Student: A phenylalanine at the end of a helix stands out in this site on large ribosomal subunit protein uL22c.

The target sequence is: MGNVIKSQVGAQALGKNVRVSVTKMQRIIDRIRNCSYEEALVLLEFMPYRACYPVSQLVLSAAANASNNLGLNKSDLFVSKAWVDNSKYLRRFRPRAQGRGYPIKKPTCKVTIQLSSKSIEK

The starting minibinder is: NRRMEKMEKRFEELLKKAEEKGMFSFANALRKMMIKLMKEFRKGRGEERAERMAAFAEKRLNQ

Folding the sequences together gives this model.
């Protein structure tokens, strides 16, 4: 009866166009994965990375979504999933004068944070 | 050092308050960060980070 005892109910927040390298963002995301909501906020305040601010905003947004939309208690939430995607680079050329150009890379990343509440189990 | 002792007492009060409010996950995380911050403080670094962390914790606990 009931093989799935780890059902996770949660909410996500997505951050587009975060101006941080994927490698640096991954480091931050790895640090907070599987931490409770409260622990994640403490860690993000502790870590001396510029990208911690947008990540903390995403965590707060996902928690508000979980509380407002699903009625979940914020103290029961934890970071169940967190990942970073590469954004596509748009190559810019200046073709009007010469028909040649140098690649202009503006790396951005896309960050998804999911907060979940752990199901009660015995 | 007097400044270090004051900061250490400040963190201890914050930990007590968090436990009184039943915010045990928060208290556990804060204690771990306190240990790291006080280590750097003994080396003469990171006073600003310790101050910011304490202010952050005070803000979260005064709600």
């Amino acid at each position: 009866m009931g093989n799935v005892i780890k059902s996770q109910v949660g909410a996500q927040a997505l951050g587009k166009n975060v101006r941080v390298s994927v490698t640096k963002m991954q480091r931050i995301i790895d640090r907070i994965r599987n931490c409770s909501y409260e622990e994640a906020l403490v860690l993000l305040e502790f870590m001396p990375y510029r990208a911690c601010y947008p990540v903390s905003q995403l965590v707060l947004s996902a928690a508000a979504n979980a509380s407002n939309n699903l009625g979940l208690n914020k103290s029961d939430l934890f970071v169940s999933k967190a990942w970073v995607d590469n954004s596509k680079y748009l190559r810019r050329f200046r073709p009007r004068a010469q028909g040649r150009g140098y690649p202009i890379k503006k790396p951005t990343c896309k960050v998804t944070i999911q907060l979940s509440s752990k199901s009660i189990e015995k | 050092n007097r400044r270090m002792e004051k900061m250490e007492k400040r963190f201890e009060e914050l930990l007590k308050k968090a436990e009184e409010k039943g915010m045990f996950s928060f208290a556990n995380a804060l204690r771990k960060m306190m240990i790291k911050l006080m280590k750097e403080f003994r080396k003469g670094r990171g006073e600003e980070r310790a101050e910011r962390m304490a202010a952050f914790a005070e803000k979260r606990l005064n709600q």

How do they meet?

Tutor: That phenylalanine is F46, which forms a hydrophobic patch with the target's L41, V42 and L43, bordered by acidic E38, E39 and E45. The binder covers it with helices 2 and 3. Every structure here is predicted, and the outcomes are computed from those structures rather than measured.

Student: What does the swap M53L do in the binder's helix 3?

Tutor: Predicted affinity falls. M53 lies against the target's V42, E45 and F46, and the leucine variant cannot be placed reliably. A branched side chain may fit these particular surroundings less well than flexible methionine.

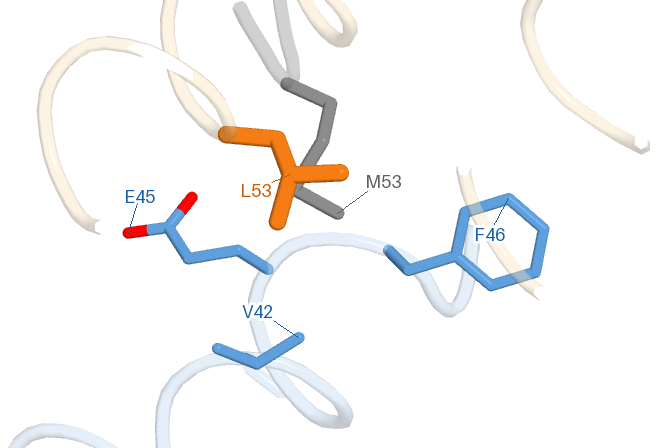
M53L is shown by target V42, E45 and F46, with the old side chain gray, the new one orange and target residues blue. Each close-up shows one of several predicted models, with close polar atoms joined by dashes; a bond that most other predictions lack is treated as absent in the text.

Student: What about F26D+L30M+L37F, in helix 2?

Tutor: Predicted affinity is lower. Originally F26 contacts target E38 and V42, L30 grazes V42, and L37 meets F46. The variant's placement is uncertain. Aspartate could be repelled by E38, but no swap is isolated.

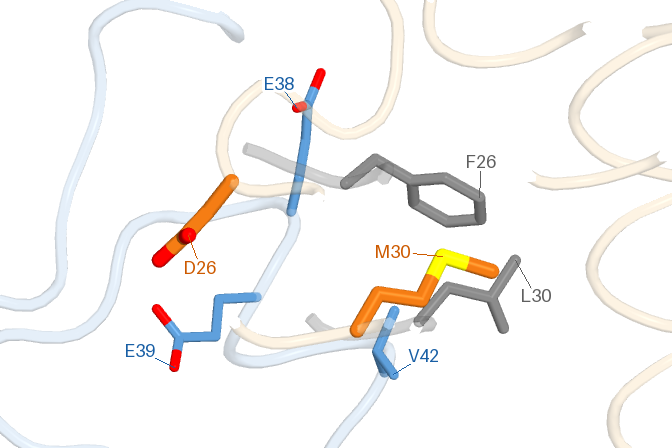
F26D and L30M are overlaid on the earlier pose by target E38, E39 and V42.

Student: And S25Q+R49F+F56W+R60V?

Tutor: Predicted affinity falls, with no dependable binding arrangement. At the start, S25 hydrogen-bonds to target S36 and R49 to the F46 backbone, while F56 covers L41, V42 and E45, and R60 skims Y37 and L41. Lost hydrogen bonds or crowding by tryptophan could be responsible.

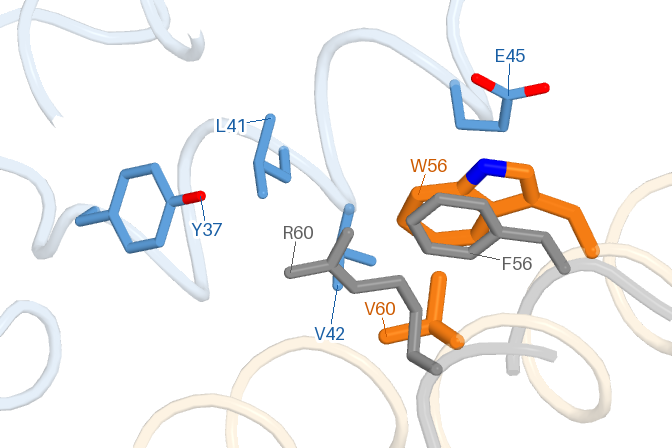
F56W and R60V appear with target Y37, L41, V42 and E45.

Student: How does F26H+A29I+L37H+R49Q fare?

Tutor: Its predicted affinity is lower, and its position unresolved. Histidines replace hydrophobic side chains facing target V42 and F46, plausibly weakening the packing, though the other swaps may contribute.

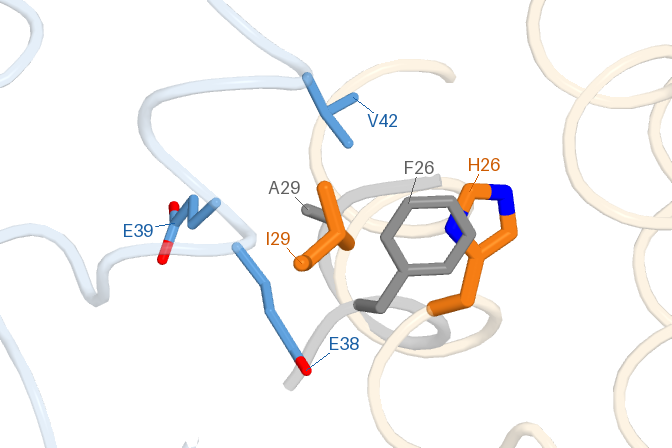
A29I and F26H are drawn near target E38, E39 and V42.

Student: What happens with L37V?

Tutor: Predicted affinity falls. L37 reaches target F46, and the shorter valine may fall short, although the model is too uncertain to show this.

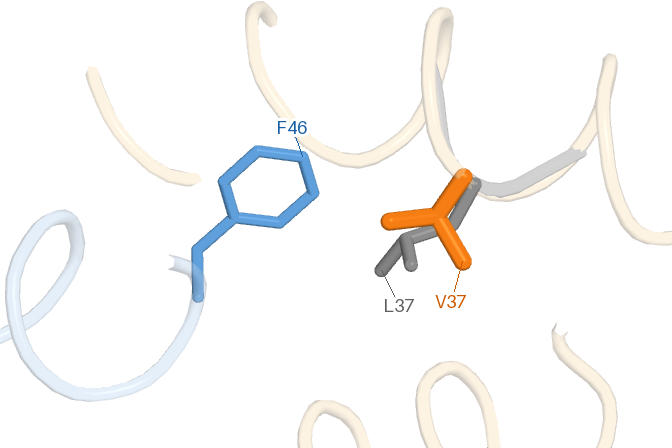
L37V is overlaid on the earlier pose beside target F46.

Student: And A29I by itself?

Tutor: That lowers predicted affinity too. A29, in helix 2, nestles against target E39 and V42, whereas isoleucine yields no trustworthy arrangement. Space there may be tight.

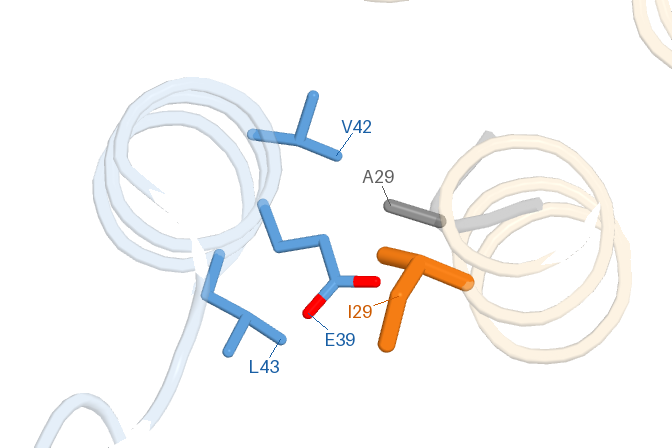
A29I is shown with target E39, V42 and L43.

Student: What about A29F?

Tutor: Again predicted affinity is lower and the placement unclear. Both replacements are bulky, suggesting that alanine's small methyl group lets the helices approach closely. The starting design remains the running best.

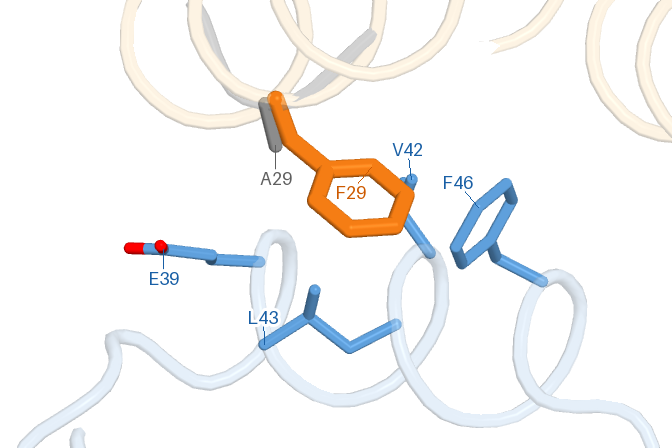
A29F is overlaid on the earlier pose by target E39, V42, L43 and F46.

Student: What does S25H do, early in helix 2?

Tutor: Predicted affinity rises sharply, making this the running best. Serine's hydrogen bond to target S36 gives way to histidine resting against S36 and E38, with a backbone hydrogen bond to E38. Binder R52 also gains a hydrogen bond to the target's E45 backbone. A polar ring probably covers this polar edge more fully than serine can.

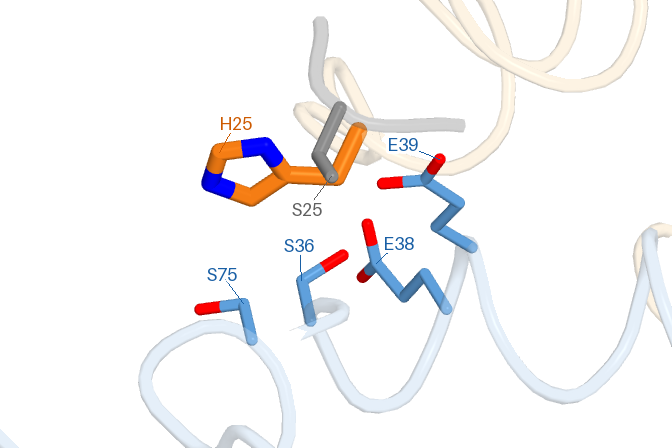
S25H appears among target S36, E38, E39 and S75.

Student: Building on that, what about K36I+E48R+R60F?

Tutor: Predicted affinity is higher, and all three carry forward. In helix 3, F60 trades arginine's hydrogen bond to target Y37 for packing against Y37 and L41. In helix 2, I36 keeps lysine's contact with F46, without the charge. Binder position 48 has no lasting contact either way. Better hydrophobic matching is plausible, but the credit cannot be divided.

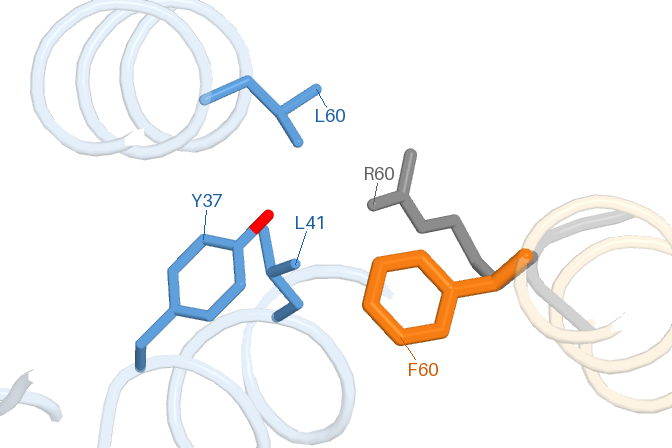
R60F is drawn beside target Y37, L41 and L60.

Student: How does F56Y turn out?

Tutor: Predicted affinity falls steeply. F56 sits against target L41, V42 and E45, and with tyrosine the binder has no reliable placement. The added hydroxyl may be costly to accommodate there.

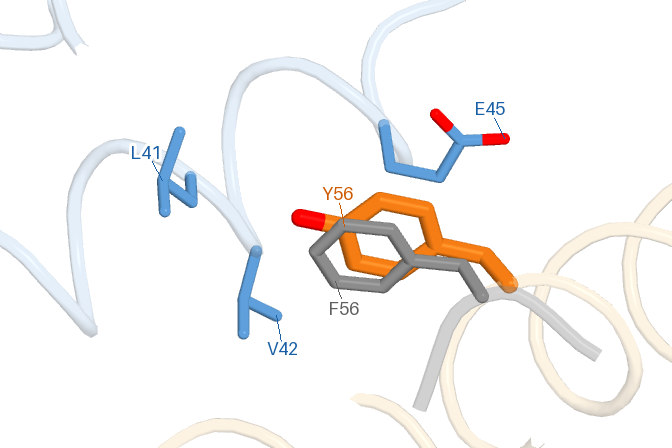
F56Y is shown with target L41, V42 and E45.

Student: And H25G?

Tutor: Predicted affinity is far lower. Histidine covers target S36 and E38, while glycine only brushes E38. Together with the serine comparison, this suggests that the ring's surface matters. Glycine may also loosen the helix.

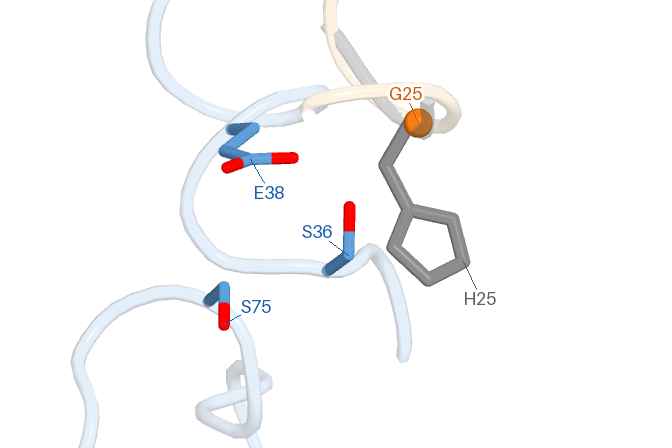
H25G appears by target S36, E38 and S75.

Student: What comes of F26A?

Tutor: A large fall in predicted affinity. Alanine keeps the backbone hydrogen bond and packing with target E38 but loses V42. Binder L30 now meets V42 and F60 meets E38, apparently without making up for the missing ring.

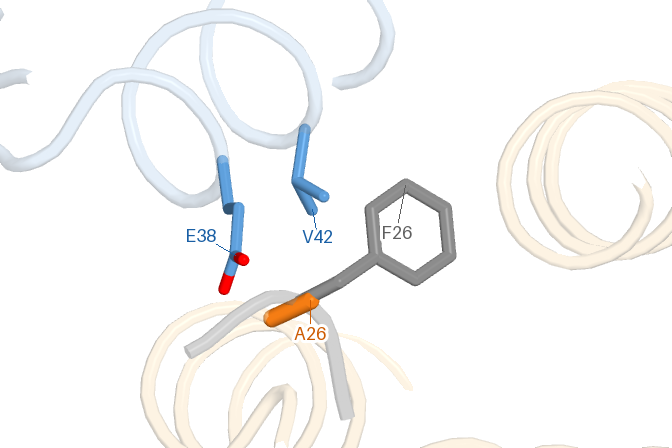
F26A is drawn with target E38 and V42.

Student: What about I36F+R49L+F56I?

Tutor: Predicted affinity is much lower, and the complex is poorly defined. In the running best, I36 and R49 both touch target F46. Leucine cannot supply arginine's side-chain hydrogen bond to that backbone, and F56I removes the ring over L41, V42 and E45. Any of the three could contribute.

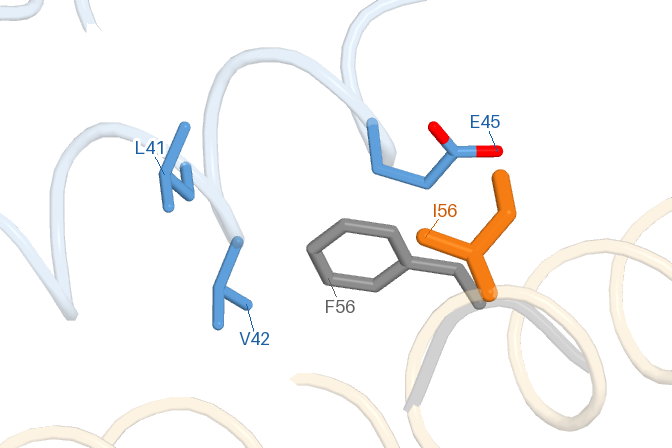
F56I is overlaid on the earlier pose by target L41, V42 and E45.

Student: And M33Y+I35K+K39E+M53L?

Tutor: Predicted affinity rises, so this becomes the running best. In helix 2, Y33 keeps methionine's contacts with target V42, L43 and F46, where an aromatic ring may fit well. Binder positions 35 and 39 make no persistent contact before or after, but binder K32 gains a salt bridge to the target's E39. L53 retains only the E45 contact. Since M53L alone lowers predicted affinity in the starting design, it may be tolerated in this setting or simply outweighed.

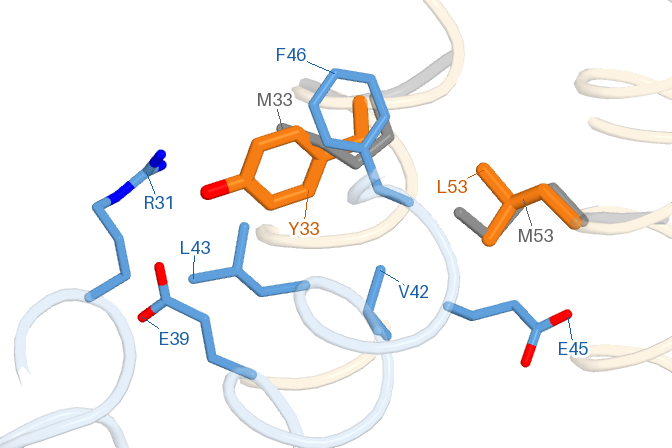
M33Y and M53L appear with target R31, E39, V42, L43, E45 and F46.

Student: What does F41M+K59R+L61I do?

Tutor: Predicted affinity is essentially unchanged, and the running best stays. None of these binder positions steadily touches the target, before or after. Target E38 loses its contact with binder M23 and its backbone hydrogen bond with H25, and the contacts don't explain why that costs nothing evident.

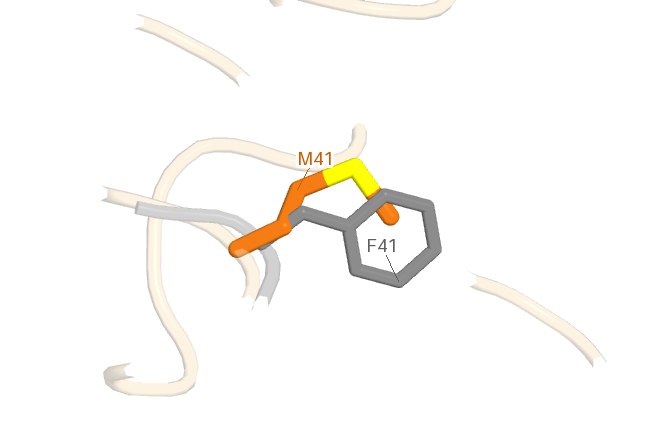
F41M is shown with no target residue near enough to draw.

Student: How about R3K+K6E+Y33A+F60R?

Tutor: Predicted affinity falls a long way. A33 keeps target F46 but loses V42 and L43, and R60 merely grazes Y37, L41 and L60. The H25 backbone hydrogen bond and K32 salt bridge disappear too. Positions 3 and 6, in helix 1, stay off the interface, so lost packing at 33 and 60 is the likelier cause.

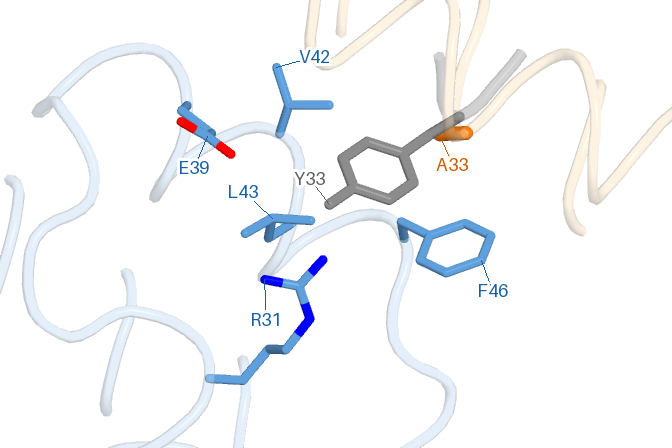
Y33A is drawn near target R31, E39, V42, L43 and F46.

Student: Which design is best overall?

Tutor: The one carrying S25H+M33Y+I35K+K36I+K39E+E48R+M53L+R60F. Its predicted affinity is far higher than the starting design's, and its interface is modelled with confidence.

Its sequence is: NRRMEKMEKRFEELLKKAEEKGMFHFANALRKYMKILMEEFRKGRGERRAERLAAFAEKFLNQ

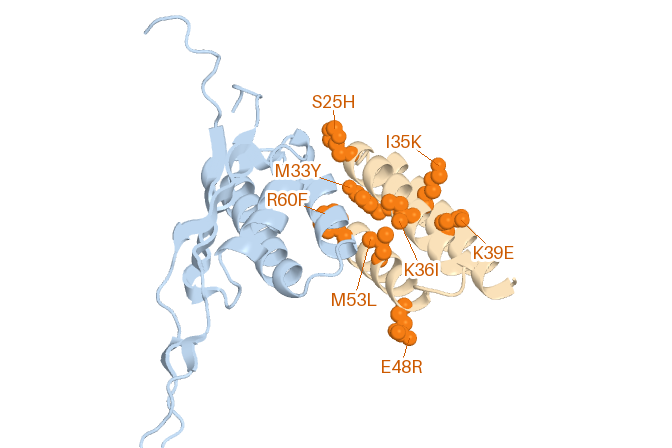
The final complex shows the target in pale blue and the binder in pale orange, with side chains that differ from the start as orange spheres.

Student: So what does this target want from a binder?

Tutor: The predictions favor hydrophobic cover from the target's Y37 to F46, with polar partners around it. Single swaps give the clearest guidance: histidine at binder position 25 against S36 and E38, phenylalanine at 26 reaching V42, a small alanine at 29, leucine at 37 on F46, and phenylalanine at 56 over L41 and E45.

Grouped swaps lend less certain support to tyrosine at 33, isoleucine at 36 and phenylalanine at 60. Around the rim, binder K32 and R52 pair with the target's acidic E39 and E45, and R49 hydrogen-bonds to the F46 backbone. The predictions disfavor bulk at 29, a hydroxyl on the ring at 56, and trimming the side chains at 25, 26 or 37.